Edits to a nanobody designed against a Listeria DUF1433 domain-containing protein

The starting design was a nanobody that sat against the strands and adjoining loops of a DUF1433 domain-containing protein from Listeria, using all three CDRs and part of its framework. All structures were modeled, so every binding effect described here is a prediction rather than a measurement.

Target sequence: MKKHQEIIEKEAPRIEQFLKYNYNNINKLSFTHVKVSPMGIPYIEGFINNDENLFFSATIYDEHFENSISVPKDVSNWRKNEINKTVSEIQQQEKNKNP

Starting design: DVQLVESGGGLVQAGGSLRVSCAASGRTDSIFLMGWFRQAPGKEREFVAAIDWSGGGTYYADSVKGRFTISRDSAKNTVYLQMNSLKPEDTAVYYCAAVVYSDTSSKYDRELEMYWGQGTQVTVSS

Co-folded model of the target and the binder:
């Protein structure tokens, strides 16, 4: 079983990439906890911009965070588009643009 | 509290399709995840699929990936499970489940509770 710090180190760059690509006004992320939901799905809690009221819960399915995040309404209002891109999609786009 | 009502179960031939639905009522503004488990006779209840209520991310057990699709209508507080390419081994009672933030949760300490429906029988004949 991976330690919580190792999970955060592995997944934090992916969560940051996702939030900054898909949302405006994302300056800094703080990661606080790694937990497992009652359905057995692990998730990472944290908050945005040094503001504990701008909390998030990012769920990890299979191996990595992709797109499954719960944010408060104020953060949802910052979304750039109707449909968010997944981390895999973002990374593929960056690969295509900067080979 | 949250109440969950399943519908749409039944008998279907192998290779066929079936859609089950689950409507949530009560403290639905606090839902974190909704999803489906199933239990076949003599087996433990197993995870089938789940959907994030806010983000819409989906999760599937390996045994159903590519065949089952979970979706939601958040205006109706309803989750759907579209089951295609059904096999006899999919025969089970399908239980709707919701993971909900507890009344005692705070912004800094999120506690989760789980609620279950009564289940709906899905039978796949060969």
């Amino acid at each position: 079983m991976k330690k919580h710090q190792e999970i955060i180190e592995k997944e934090a760059p992916r969560i940051e990439q996702f939030l900054k690509y898909n949302y405006n006004n994302i300056n800094k992320l703080s990661f606080t906890h790694v937990k497992v939901s009652p359905m057995g799905i692990p998730y990472i809690e944290g908050f945005i911009n040094n503001d504990e009221n701008l909390f998030f819960s990012a769920t990890i399915y299979d191996e990595h965070f992709e797109n499954s995040i719960s944010v408060p309404k104020d953060v949802s209002n910052w979304r750039k588009n109707e449909i968010n891109k997944t981390v895999s999609e973002i990374q593929q786009q960056e690969k295509n643009k900067n080979p | 509290d949250v109440q969950l009502v399943e519908s749409g179960g039944g008998l279907v031939q192998a290779g066929g399709s079936l859609r089950v639905s689950c409507a949530a009522s009560g403290r639905t503004d606090s839902i974190f995840l909704m999803g489906w488990f199933r239990q076949a006779p003599g087996k433990e209840r197993e995870f089938v699929a789940a959907i994030d209520w806010s983000g819409g991310g989906t999760y599937y057990a390996d045994s159903v990936k590519g065949r089952f699709t979970i979706s939601r209508d958040s205006a109706k507080n309803t989750v759907y499970l579209q089951m295609n390419s059904l096999k006899p081994e999919d025969t089970a009672v399908y239980y709707c489940a919701a993971v909900v933030y507890s009344d005692t949760s705070s912004k800094y300490d999120r506690e989760l509770e789980m609620y279950w429906g009564q289940g709906t029988q899905v039978t796949v004949s060969s």

Residues are numbered sequentially along each chain, not by an antibody scheme. Binder L33, F37, V99 and M114 gathered around target M39, while binder F32 lay across the neighboring strands. CDR2 faced target T59, Y61 and S68, and salt bridges joined binder K65 to target D62 and binder D109 to target K35. Each design was made from, and compared with, the best one so far, called the template. Edits always refer to the binder.

The first design combined F32Y in CDR1 with G55K in CDR2. F32 had packed against target Y43, S57, T59 and S70, while G55 had only grazed target I69. The binder bearing both edits was predicted to stick to the target less well than the template. It could not be placed reliably on the target, so neither the added hydroxyl nor the added charge could be singled out as the cause.

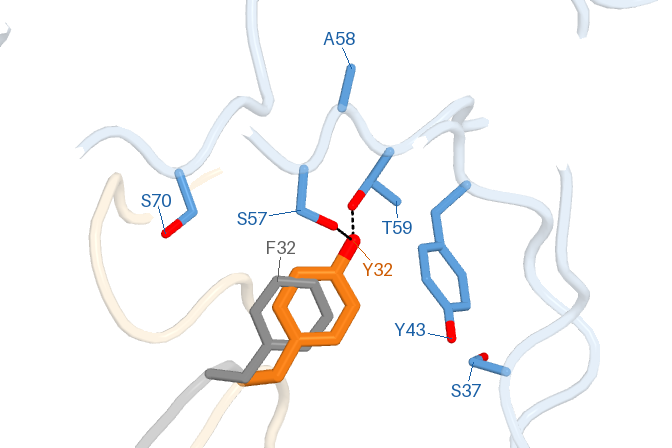
F32Y is shown with target Y43, S57, T59 and S70, with the old side chain in gray, the new one in orange and target residues in blue. Each close-up shows one of several predicted models, with close polar atoms joined by dashes; the discussion ignores those that don't recur across predictions.

Y59K and R110T were made together. Binder Y59 had rested on target I41, T59, Y61 and S68, hydrogen bonding to T59 and S68; binder R110 had lain on target F55 and bonded to target K35 through its backbone. This variant was computed to be about as effective a binder as the template, which was retained. K59 touched only target I41, whereas T110 left F55, kept the K35 bond and added hydrogen bonds to target Y43 and E45. Binder D52 also switched its bonds to target Y61. Gains and losses may have canceled.

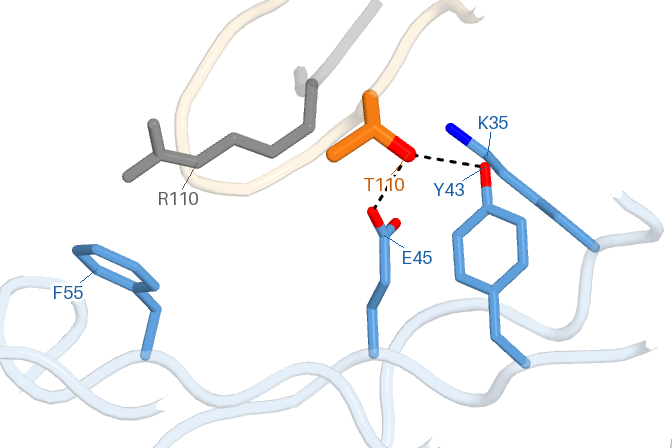
R110T is shown with target K35, Y43, E45 and F55.

T58K changed a CDR2 residue that had no steady contact with the target. In this variant, predicted recognition of the target was intact, and the template stayed the same. The lysine only brushed target Y61, probably too peripheral a contact to matter.

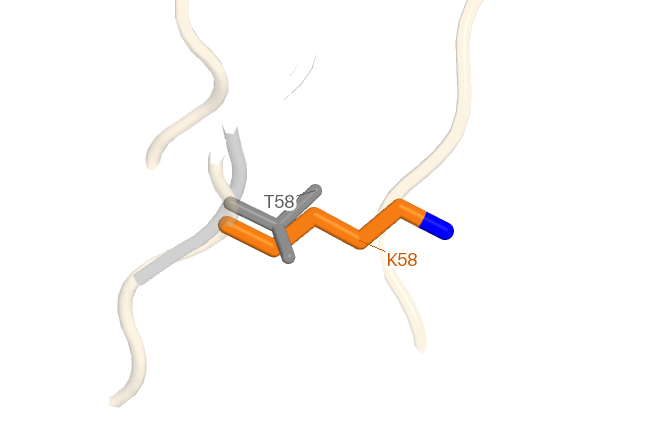
T58K is shown with no target residue near enough to be drawn.

The next design paired F32V with L112Y. Binder F32 had covered the strands around target Y43, and L112 in CDR3 had packed against target S37, P38 and Y43. Compared with the template, the pair produced looser predicted binding. No dependable model of the complex emerged. Valine may have been too short, or tyrosine too bulky, but the effects were not separated.

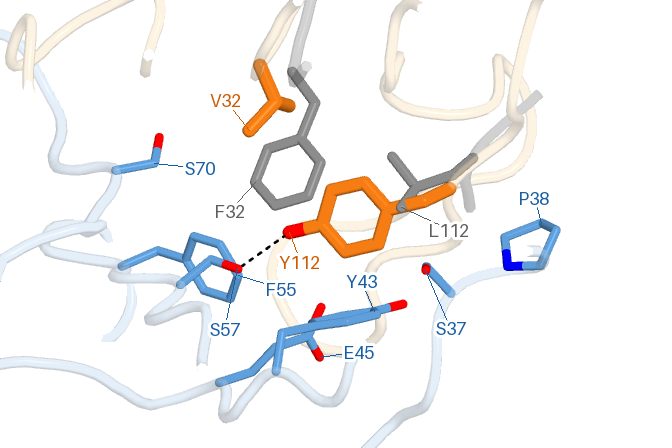
L112Y and F32V are shown with target S37, P38, Y43, S57 and S70.

S54T added a methyl group to a CDR2 residue that had lightly touched target I69 and S70. The binder bearing it was expected to stick about as well as the template, and the edit was not kept. Threonine made the same glancing contacts, suggesting that the methyl found little to pack against.

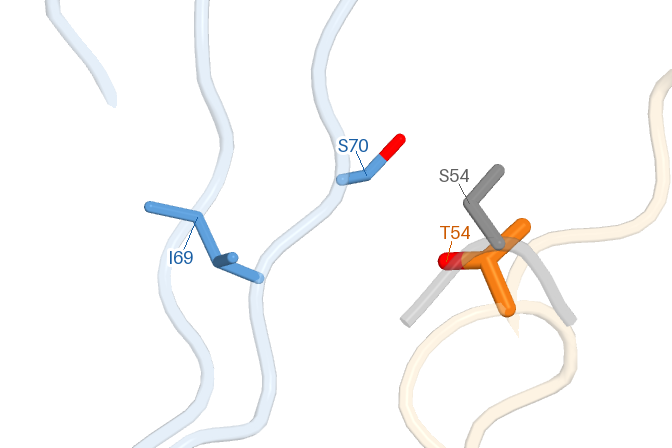
S54T is shown with target I69 and S70.

A97Y and Y101T altered CDR3, where A97 had just reached target M39 and Y101 had skimmed target S57. As a variant of the template, this design was a weaker predicted binder. Its position on the target was uncertain. A ring at 97 may have crowded the space around M39, although the loss of the ring at 101 could also have been responsible.

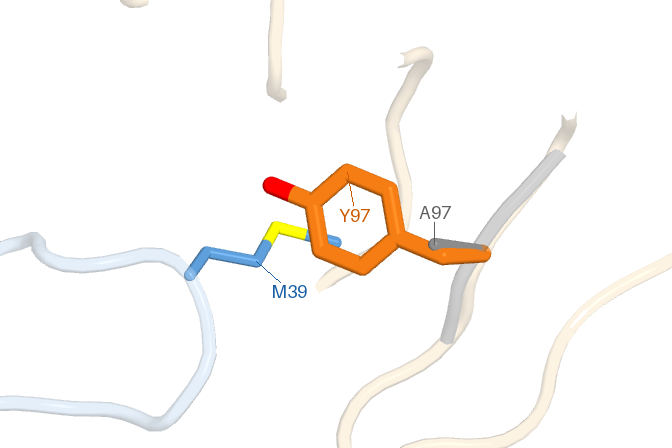
A97Y is shown laid onto the earlier design's pose, with target M39.

F32M alone replaced the ring spanning target Y43, S57, T59 and S70 with a flexible nonpolar chain. Modeled recognition of the target was essentially unchanged, as was the template. Methionine packed only on Y43, while binder D52 traded its bond to target T59 for a backbone bond to target Y61. Nonpolar contact with Y43 appeared to be sufficient here, even without a ring.

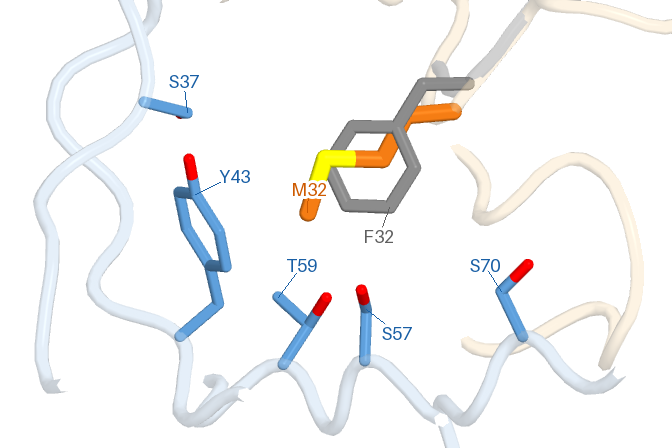
F32M is shown with target Y43, S57, T59 and S70.

D52Y was then combined with Y108R. Binder D52 had hydrogen bonded to target T59 and S68, and binder Y108 had leaned on target E52. These edits produced looser computed binding than the template. The model settled on no clear arrangement, so there was no evidence that the arginine paired with E52, and neither edit could be blamed individually.

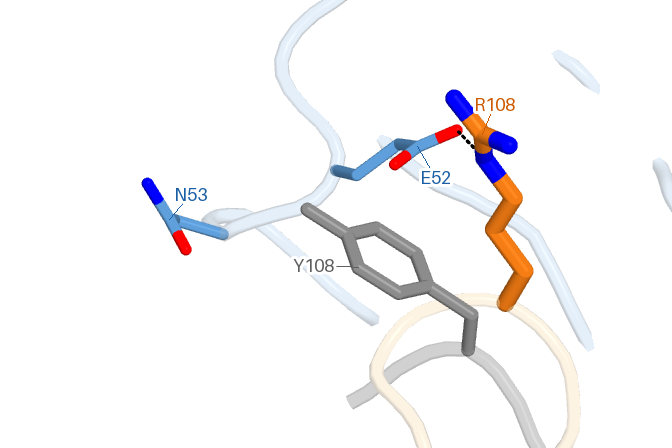
Y108R is shown with target E52 and N53.

V99D put a carboxylate in CDR3 where valine had packed against target P38 and M39. The binder bearing V99D was predicted to stick far better than the template, and it became the new template. Aspartate kept both packing contacts and added hydrogen bonds to target S37 and the backbone of M39. The likely reason was that this loop, despite its nonpolar proline and methionine, offered hydrogen bond donors that a short acidic side chain could accept and valine could not.

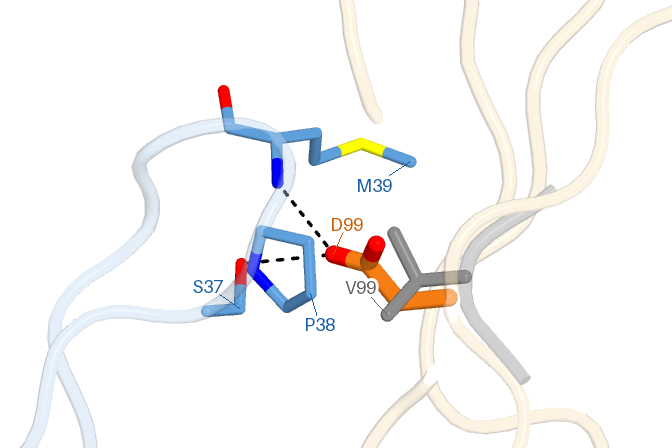
V99D is shown with target S37, P38 and M39.

D52L and Y59T followed in CDR2. In the new template, binder D52 had packed on target S68 without hydrogen bonding, and binder Y59 had contacted target I41, I60 and Y61, with a bond to the I60 backbone. This variant was a stronger predicted binder, and both edits were carried forward. L52 extended along target S68, I69 and S70, while binder T59 touched only target Y61. Some CDR2 hydrogen bonds disappeared, and binder Y108 gained one to target E52. Replacing a poorly paired charge with nonpolar packing may have helped, but the credit belonged to the pair.

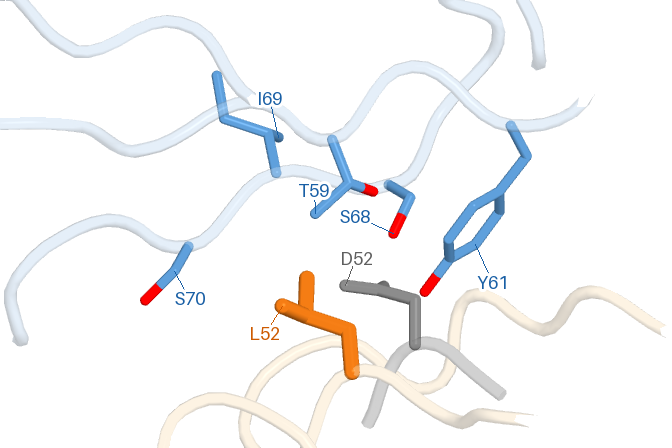
D52L is shown with target T59, Y61, S68, I69 and S70.

A50W enlarged a CDR2 residue that had packed against target I41. Predicted recognition in this variant was poorer, and the edit was dropped. Tryptophan kept I41 and reached target Y61, but binder L33 lost target M39 and binder L52 lost target S70. The large ring probably gained its contact by displacing its neighbors.

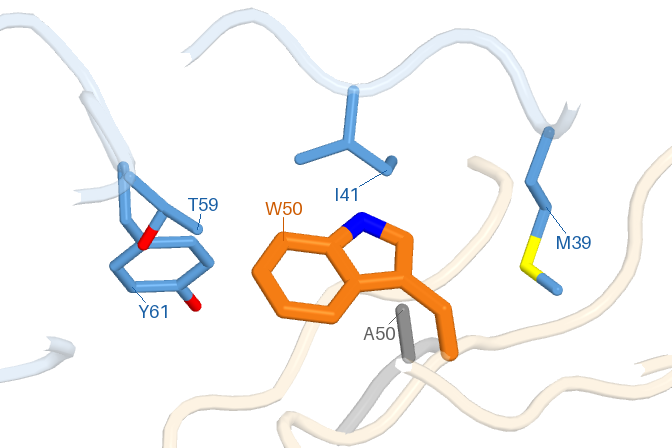
A50W is shown with target M39, I41, T59 and Y61.

L52F exchanged the leucine lying along target S68, I69 and S70 for an aromatic residue. Compared with the template, it produced looser modeled binding. Phenylalanine retained those contacts, added target T59 and Y61 and made a backbone bond to Y61, while binder Y108 stopped packing on target E52. The contacts did not readily explain the result, and a broader footprint was no guarantee of a better design.

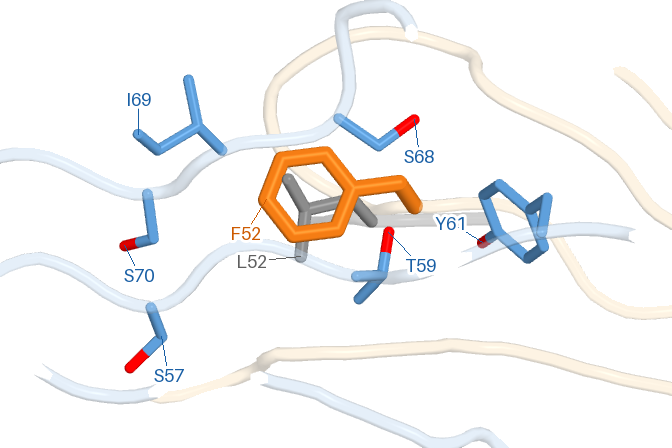
L52F is shown with target T59, Y61, S68, I69 and S70.

L52I was paired with R110L. Binder L52 had covered target S68 through S70, and binder R110 had packed on target F55 with a backbone bond to target K35. The binder bearing these edits was predicted to stick much less well than the template. Isoleucine touched target T59 and S68 but lost I69 and S70. L110 kept F55 without the K35 bond, and the bond from binder Y108 to target E52 vanished. Earlier branching at 52 and poorer anchoring of CDR3 could each have contributed.

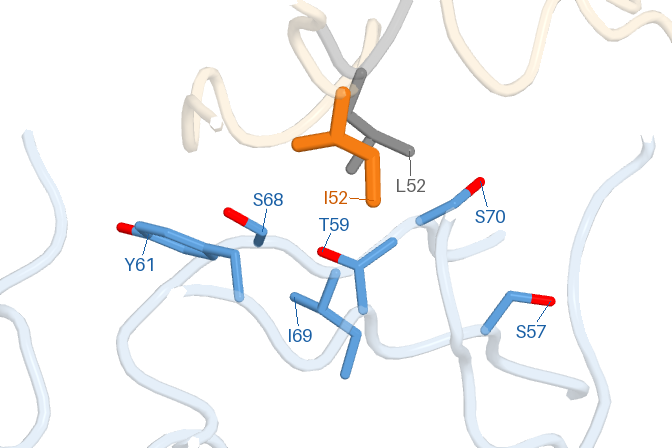
L52I is shown with target T59, S68, I69 and S70.

F32K placed a positive charge where the ring had met target Y43, S57, T59 and S70. This variant was computed to be a weaker binder than the template. Lysine kept Y43 and hydrogen bonded to target S57, but binder Y101 lost its own bond to that serine, and binder L52 lost target I69 and S70. New contacts elsewhere evidently did not compensate. Since the similarly flexible methionine had been tolerated in an earlier template, the charge was the likelier problem.

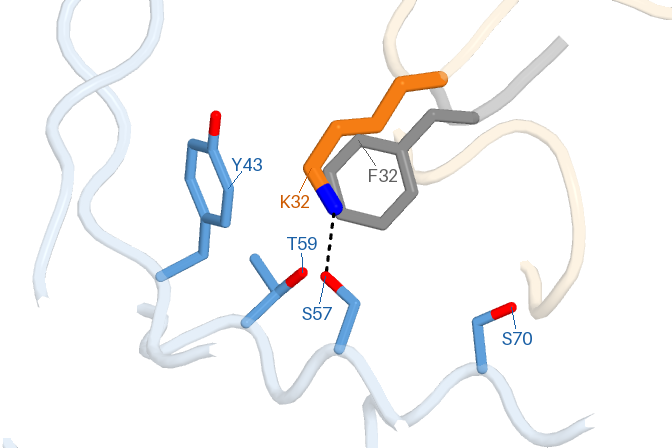
F32K is shown with target Y43, S57, T59 and S70.

L33M and D99M were introduced together. Binder L33 had packed on target M39 and I41, and binder D99 had hydrogen bonded to target S37 and the M39 backbone. Predicted recognition was far poorer than with the template, and no trustworthy complex was obtained. Methionine could not reproduce the carboxylate's bonds, a plausible cause given the V99D result, though L33M may have shared the responsibility.

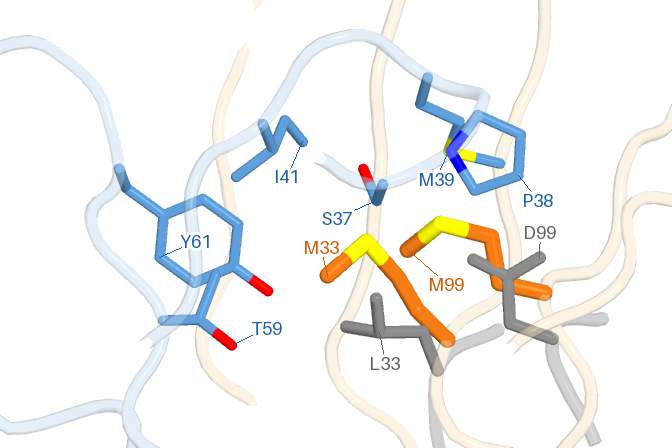
D99M and L33M are shown with target S37, P38, M39 and I41.

G55A and G57S replaced glycines in CDR2. G55 had grazed target I69, and G57 had made a backbone hydrogen bond to target Y61. The pair produced tighter predicted binding than the template and was carried forward. A55 still only grazed I69, while binder S57 kept the Y61 bond and both packed against and hydrogen bonded to target S68. That new contact offered one explanation, and a stiffer loop with fewer glycines offered another; the edits were not tested apart.

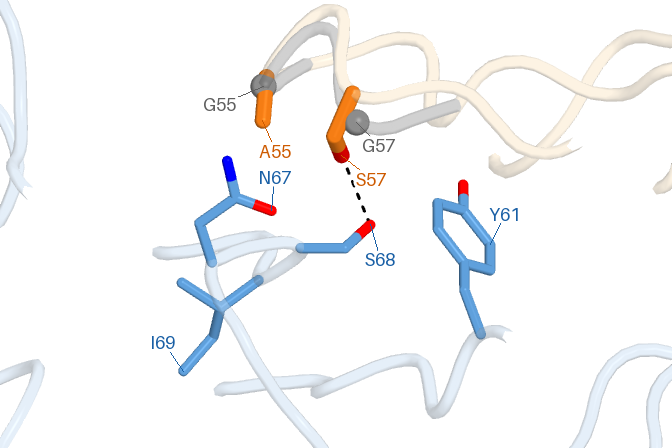
G57S and G55A are shown with target Y61, N67, S68 and I69.

A97F and M114Y brought aromatic rings into CDR3. A97 had sat at the edge of target M39, and M114 had packed on target P38 and M39. The binder bearing them was expected to stick far less well than the template. Its placement could not be resolved. As with the design containing A97Y, crowding around M39 was a possible cause, but neither design isolated position 97.

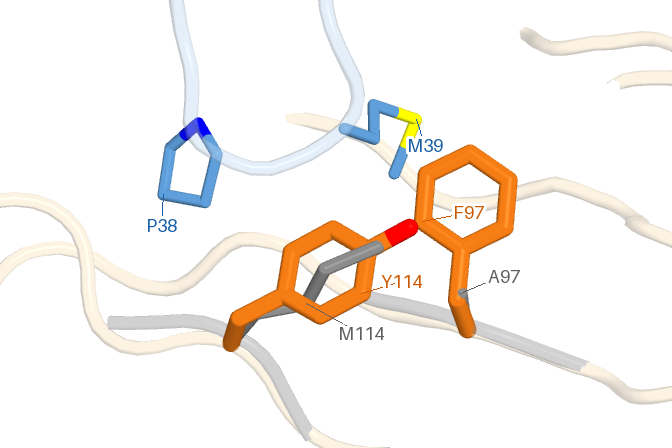
M114Y and A97F are shown laid onto the earlier design's pose, with target P38 and M39.

M34Y changed a CDR1 residue that had made only marginal contact with target M39. This variant was predicted to be about as effective as the template and was not adopted. Tyrosine was equally marginal, suggesting that this side chain contributed little to the interface.

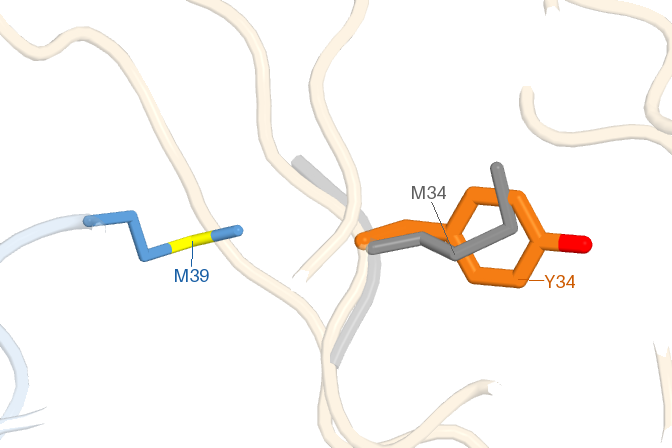
M34Y is shown with target M39.

L112V shortened the CDR3 side chain that had packed on target S37, P38 and Y43. Computed recognition was intact, and the template was left unchanged. Valine retained only P38, while binder D109 gained contact with target H33 and a salt bridge to target K35, but also approached the like charge of target E45. These shifts may have balanced out.

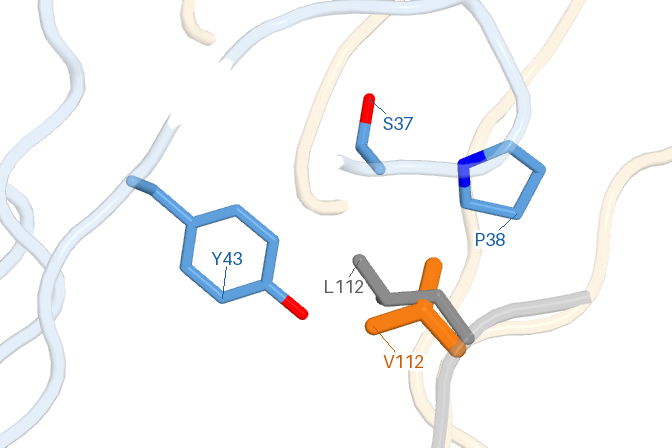
L112V is shown with target S37, P38 and Y43.

The best design overall carried D52L, G55A, G57S, Y59T and V99D. It was predicted to bind far better than the starting design, and its interface was modeled with confidence.

Final design: DVQLVESGGGLVQAGGSLRVSCAASGRTDSIFLMGWFRQAPGKEREFVAAILWSAGSTTYADSVKGRFTISRDSAKNTVYLQMNSLKPEDTAVYYCAADVYSDTSSKYDRELEMYWGQGTQVTVSS

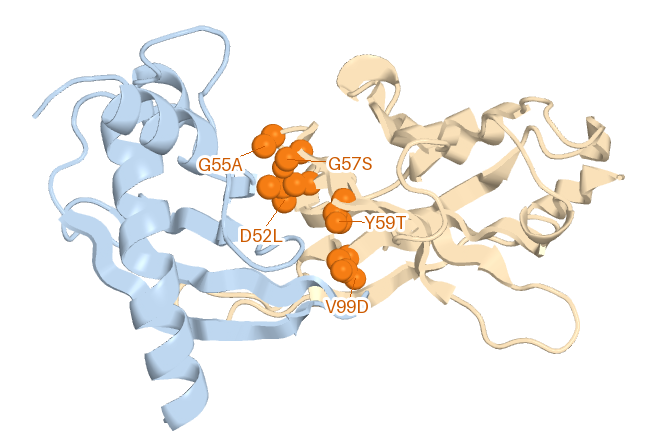
The final complex is shown with the target in pale blue, the binder in pale orange and the side chains that differ from the start as orange spheres.

The predictions most clearly favored a short hydrogen bond acceptor, aspartate, at binder position 99, facing target S37 and the backbone of M39. Around it, nonpolar binder residues L33, F37, F47, L112 and M114 enclosed target P38, M39 and I41, with valine also tolerated at 112. Target Y43 suited a nonpolar partner at binder position 32, either phenylalanine or methionine. Against target Y61 and the S68 to S70 strand, the favored CDR2 had leucine at 52 and small residues at 55, 57 and 59, including a serine bonded to S68. At the edges, the best design kept salt bridges from binder K65 and K107 to target D62 and E52, and the backbone bond from binder R110 to target K35. The predictions argued against lysine at binder position 32, tryptophan at 50 and phenylalanine at 52. On the less direct evidence of paired edits, they also discouraged aromatic rings at 97 and giving up the aspartate at 99.